Scientist: What is the starting design, and how does it sit on the target?

The target is a YlxR domain-containing protein from the Terrabacteria group: MKHVPLRMCVACRKRRPKGELLRVVLTEGGFLLDPTGKLPGRGAYVCPDNPDCWTEKKLRRFAGGRAKALSEALMAHLGGKDGQNTHLPAG

The starting design is an 87-residue minibinder: GNEEEEDIEIYIRVTDADINDYIRVIRSGSARSYRRFIRRIRRKKRRVVRKYKSAGNRKLAEELEEAFEIYLMVAEENLEDLEEEEQ

This is the structural model for those sequences.
């Protein structure tokens, strides 16, 4: 049987396979995004495919007063994928 | 209004204290530190949630309860990983 550990997204509380989530490491200097999972230390996890999970309000439960900075970092890292949508199919 | 702003300030103060406490736990890296943190957060959750429920601020009590539960889950997940590594 294949073992897949589950972790909770700290924004929406949905539990997902660990490999589907973006790891975030908490340091004295703030939060570091860890997309490869290779930074040392223990982390927490955020959905990388749900923009509702990157809002300051949703992140406040985990990040407190640093929620704005975390939100901005997540949006900068994840939010650029649709920037080239110039014409859609009608023609 | 003013009540919503006060609640946000209380909320941020409580959650920032938990963040700062957890940074020390991560730096220590020991299972004992994680277990102590979890006990502290459970105790704090009961006191703080009761405080704001008794004061009639059910909304803030619920928001803080969810924040405490986030930290309990994160710490418990990391403690499980640490204990498996120590076996």
């Amino acid at each position: 049987m294949k073992h897949v550990p589950l972790r909770m997204c700290v924004a929406c509380r949905k539990r997902r396979p660990k490999g589907e989530l973006l790891r975030v490491v908490l340091t004295e200097g703030g939060f570091l995004l860890d997309p490869t999972g290779k930074l040392p230390g223990r982390g927490a996890y955020v959905c990388p495919d749900n923009p509702d999970c990157w809002t300051e309000k949703k992140l406040r439960r985990f990040a407190g007063g640093r929620a704005k900075a975390l939100s901005e970092a997540l949006m900068a890292h994840l939010g650029g994928k649709d920037g080239q949508n110039t014409h859609l199919p009608a023609g | 209004g003013n009540e919503e702003e006060e609640d946000i300030e209380i909320y941020i103060r409580v959650t920032d204290a938990d963040i700062n406490d957890y940074i020390r736990v991560i730096r220590s890296g020991s299972a004992r530190s994680y277990r102590r943190f979890i006990r502290r957060i459970r105790r704090k959750k009961r006191r703080v949630v009761r405080k704001y429920k008794s004061a009639g601020n059910r909304k803030l009590a619920e928001e803080l309860e969810e924040a405490f539960e986030i930290y309990l889950m994160v710490a418990e997940e990391n403690l499980e990983d640490l204990e498996e590594e120590e076996q």

Colleague: It lays two helices against an arginine-rich surface. Helix 1 runs past the target's R60 to G65 and on to L26 and E28. Helix 3 settles I70 among target residues M8, V10, R13, R61 and F62, flanked by acidic side chains paired with arginines. All structures and affinity effects here are computed, and none has been checked by experiment.

Scientist: What does T15V do in the binder's helix 1?

Colleague: It is expected to enhance affinity. Threonine only grazes the target's R60, R61 and G64, whereas valine rests against G64. Replacing a hydroxyl with a methyl probably suits the close approach to a glycine. This mutant becomes the working design.

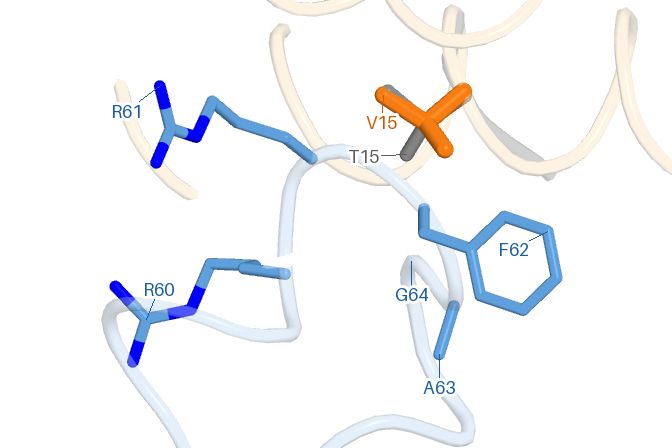
T15V beside target residues R60 to G64, with the old side chain gray, the new one orange and the target blue. Throughout, dashed lines are the polar contacts of just the one model drawn; the text goes by what most predictions agree on, which may be fewer bonds.

Scientist: And I12Q together with M73Q?

Colleague: The pair is predicted to be harmless but no help, so the working design stays. Binder position 12 shifts from the target's R60 and G64 to G65, while Q73 lies against the target's M8 as methionine did. Both sites seem to tolerate a polar side chain.

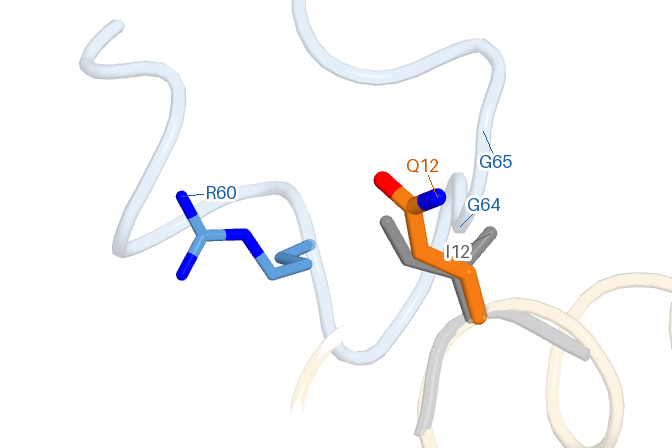
I12Q with target residues R60, G64 and G65.

Scientist: What about shortening an acid, with E69D?

Colleague: That is computed to be neutral and is not kept. Glutamate forms a salt bridge with the target's R13, which aspartate hardly reaches. That particular bridge appears dispensable.

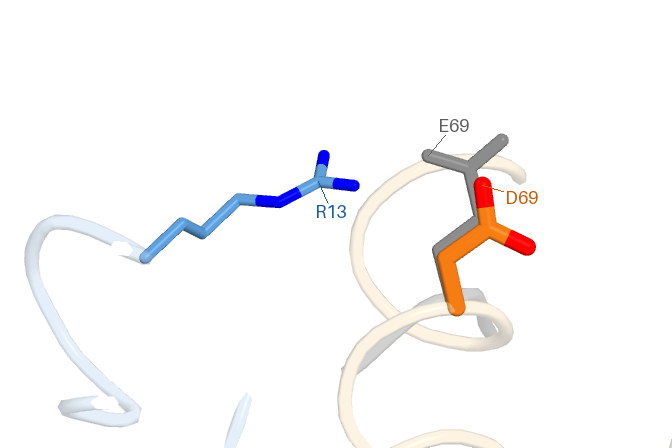
E69D with the target's R13.

Scientist: How does N78H fare?

Colleague: Affinity is expected to stay about the same, so asparagine remains. Histidine preserves both the packing on the target's R42 and the hydrogen bond to its G43 backbone. The binder's V74 and L82 lose contact with target A44 and R42, at no evident net cost.

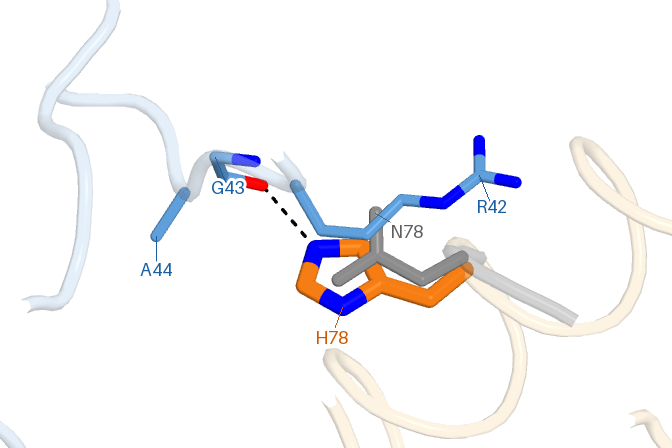
N78H with target residues R42, G43 and A44.

Scientist: Suppose R27K comes with A67M?

Colleague: That mutant is predicted to be harmful and is set aside. Lysine keeps the salt bridge to the target's E28, and methionine touches the target's R61 as alanine did, but the binder's E77 loses its bridge to target R15. The larger residue at 67 might displace helix 3, though this pair cannot assign blame.

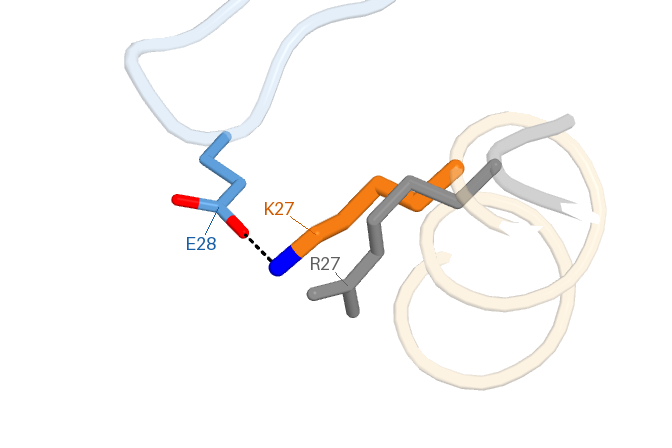
R27K with the target's E28.

Scientist: What happens with D16S and E69K?

Colleague: They are expected to reduce affinity, so neither stays. Serine gives up aspartate's hydrogen bond to the target's G65 backbone, and lysine replaces the bridge to target R13 with a positive charge near it. The binder's acids rearrange, E66 switching its bridge from R61 to R13 and E63 taking R61. Either substitution could be responsible.

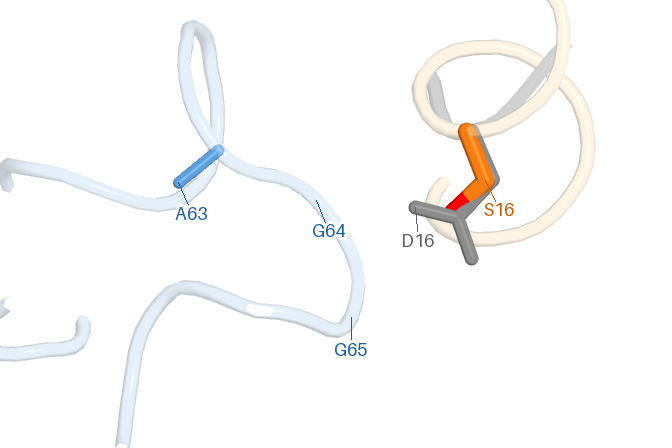
D16S with target residues A63, G64 and G65.

Scientist: And A67Q combined with N78T?

Colleague: This is computed to be strongly unfavorable and is dropped. Glutamine still touches the target's R61. Threonine stays against target R42 but lacks the hydrogen bond to the G43 backbone that both asparagine and histidine make.

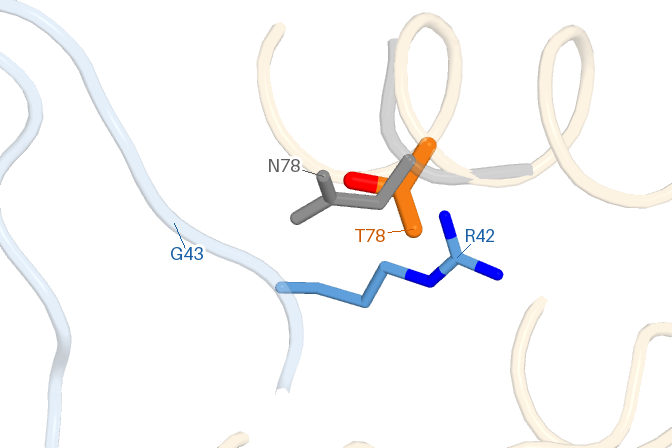
N78T with target residues R42 and G43.

Scientist: What does A67Q do by itself?

Colleague: It is predicted to be harmful, though less so than the pair, which suggests N78T adds its own cost. Contact with the target's R61 persists, and the binder's E66 now also leans on that arginine, so no lost contact explains it. Both mutants with glutamine and the one with methionine suffer, so space at 67 is probably tight. Alanine stays.

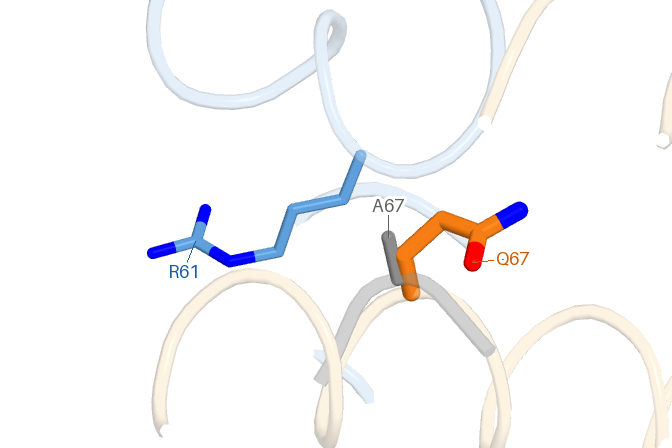
A67Q with the target's R61.

Scientist: Back in helix 1, what about D16A with I19V?

Colleague: They are expected to reduce affinity sharply and are rejected. Alanine cannot hydrogen-bond to the target's G65 through its side chain, and valine retains target L26 but loses A63. The binder's I70 also leaves target R13, while its I26 and R27 gain packing. Both mutants lacking D16 do worse, although each carries a second substitution.

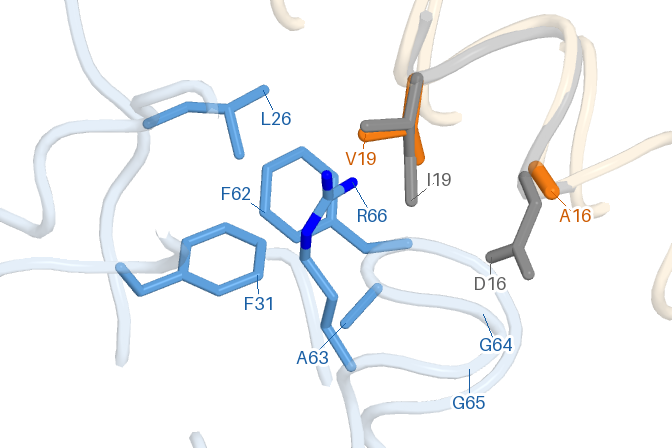
I19V and D16A with target residues L26, F31 and F62 to R66.

Scientist: What if the binder's charge is reversed with E66R?

Colleague: That is computed to be unfavorable, so glutamate remains. A salt bridge to the target's R61 gives way to an arginine close to both R13 and R61. It still packs against R61, but repulsion between like charges likely outweighs that.

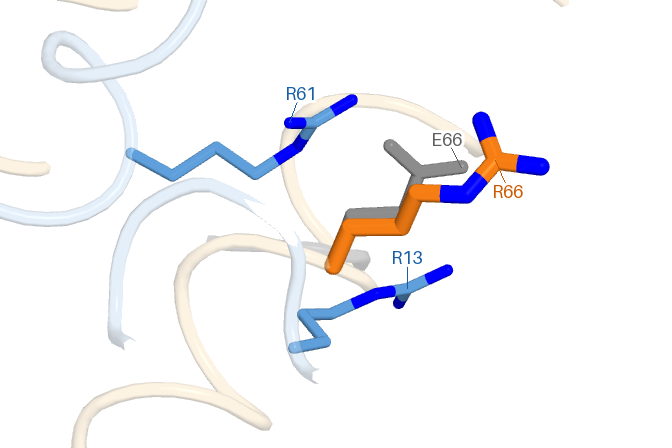
E66R with target residues R13 and R61.

Scientist: How about I8E with L82V?

Colleague: The pair is predicted to be helpful and joins the working design. Isoleucine only brushes the target's R60, while glutamate forms a salt bridge with it. Valine largely withdraws from target R42, the binder's I12 gains target G65, and its I23 and I26 leave target L26. The new charge pair is a plausible cause, but neither substitution appears alone.

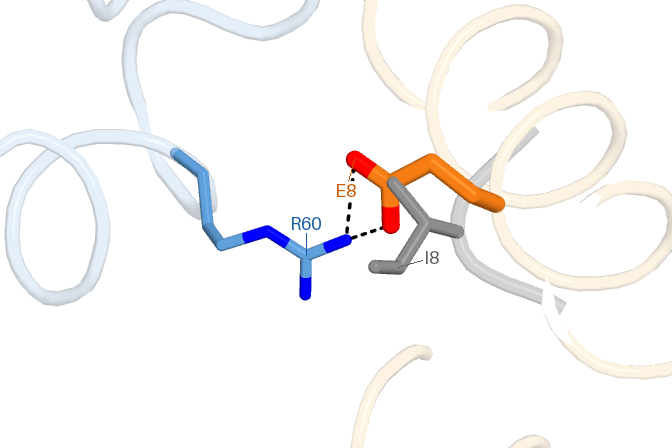
I8E with the target's R60.

Scientist: What comes of I70Y and V82D?

Colleague: They are computed to be strongly unfavorable and are discarded. Tyrosine keeps isoleucine's target neighbors V10, R13, R61 and F62, even adding a hydrogen bond to the V10 backbone. However, the binder's A67 and V74 lose target R61 and A44, and helix 1 contacts shift. Aspartate at 82, like valine, scarcely meets target R42. The bulky ring may wedge helix 3 away, though V82D could contribute.

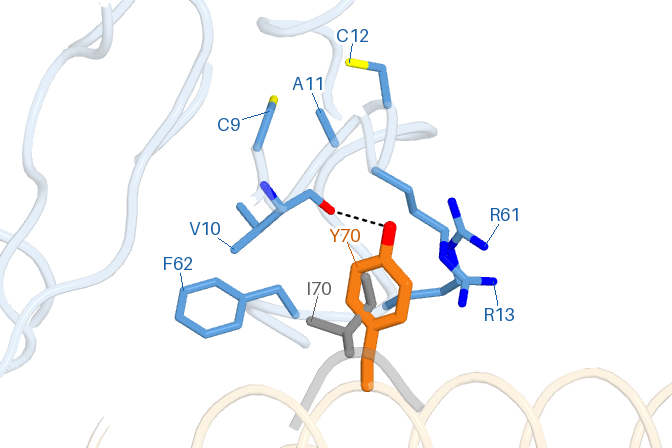
I70Y with target residues C9 to R13, R61 and F62.

Scientist: And Y11F along with R58L?

Colleague: These are expected to enhance affinity, and both enter the working design. Phenylalanine gives up tyrosine's hydrogen bond to the target's R61 backbone and packs against both R60 and R61, whose long side chains can cradle a ring. Binder position 58 has no lasting target contact either way, so any effect there is presumably indirect. The credit cannot be divided.

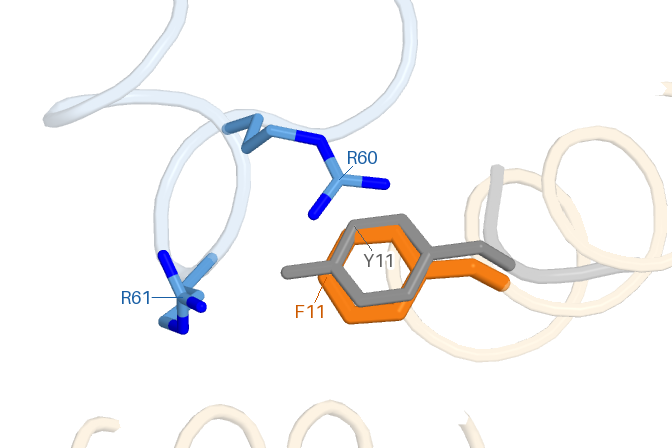
Y11F with target residues R60 and R61.

Scientist: What does the same swap do in helix 3, as Y71F?

Colleague: It is predicted to be harmful, so tyrosine stays. The ring still lies against the target's F62, but the hydrogen bond to that residue's backbone disappears, and the binder's I23 regaining target L26 does not compensate. This hydroxyl seems to matter, perhaps by satisfying a sheltered backbone group.

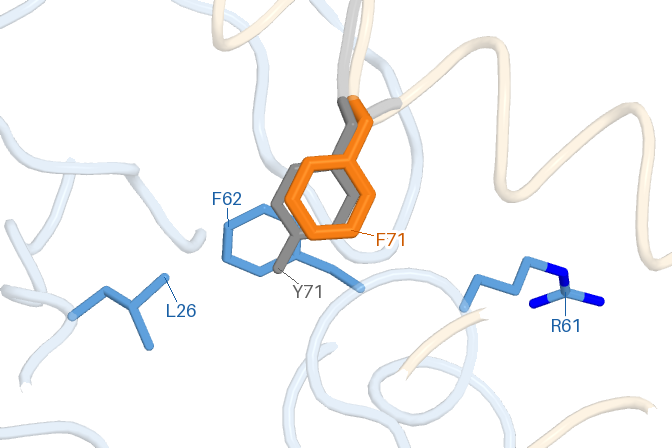
Y71F with target residues L26, R61 and F62.

Scientist: What about R27K alone?

Colleague: It is predicted to be harmless, with no gain, and is not adopted. Lysine reproduces arginine's packing and salt bridge with the target's E28. That points toward A67M as the trouble in the earlier pair, although the working design has changed since.

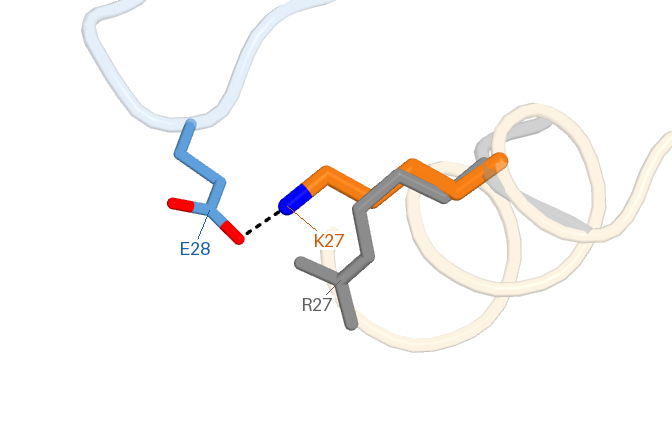
R27K with the target's E28.

Scientist: And I19L?

Colleague: This is computed to be neutral, so isoleucine stays. Leucine trades the target's A63 for L26 and F31. Elsewhere the binder's I26, E77 and D81 gain contacts while V74 loses one. This greasy patch apparently accepts either shape.

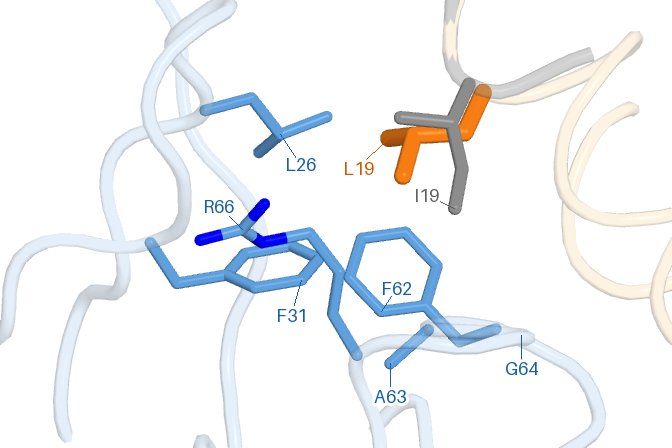
I19L with target residues L26, F31, F62, A63, G64 and R66.

Scientist: What do E66D and N78Q do together?

Colleague: They are expected to reduce affinity and are left out. Aspartate keeps the bridge to the target's R61 and adds a bridge and a hydrogen bond to R13. Glutamine still touches target R42 but loses the G43 hydrogen bond, and the binder's V74 leaves target A44. The missing bond echoes N78T, though E66D cannot be cleared.

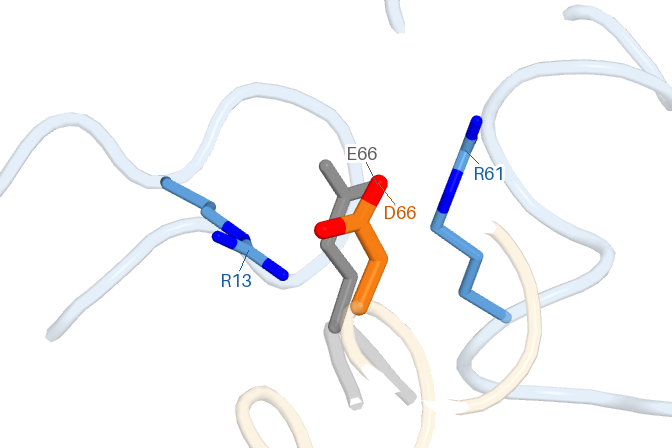
E66D with target residues R13 and R61.

Scientist: Which design comes out best overall?

Colleague: The one carrying I8E, Y11F, T15V, R58L and L82V. Its interface is modeled with confidence, and it is expected to enhance affinity greatly over the start.

Its sequence is: GNEEEEDEEIFIRVVDADINDYIRVIRSGSARSYRRFIRRIRRKKRRVVRKYKSAGNLKLAEELEEAFEIYLMVAEENLEDVEEEEQ

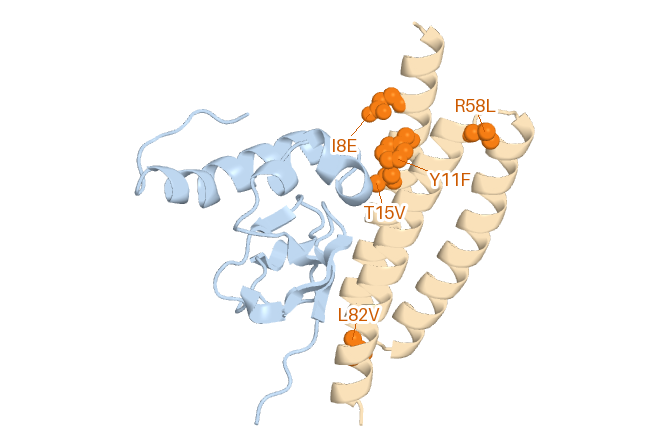
The final complex, with the target pale blue, the binder pale orange and side chains that differ from the start as orange spheres.

Scientist: So what does this target want from a binder?

Colleague: The predictions favor a snug hydrophobic center edged with acids. On the binder, that means isoleucine at 70, alanine at 67, valine at 15, an aromatic ring at 11, and isoleucine or leucine at 19. Glutamate at 66 pairs with the target's R61, and probably helps at 8 by meeting R60. Binder E77, D81 and E85 meet further basic residues, while either arginine or lysine at 27 serves the target's E28.

They also favor side chains that reach the target's backbone: tyrosine at 71 for F62 and, on evidence from paired substitutions, aspartate at 16 for G65 and asparagine or histidine at 78 for G43. Positions 12 and 73 look more forgiving. What they argue against is losing those hydrogen bonds, placing positive charge near the target's R13 and R61, and adding bulk at 67 or, less certainly, at 70.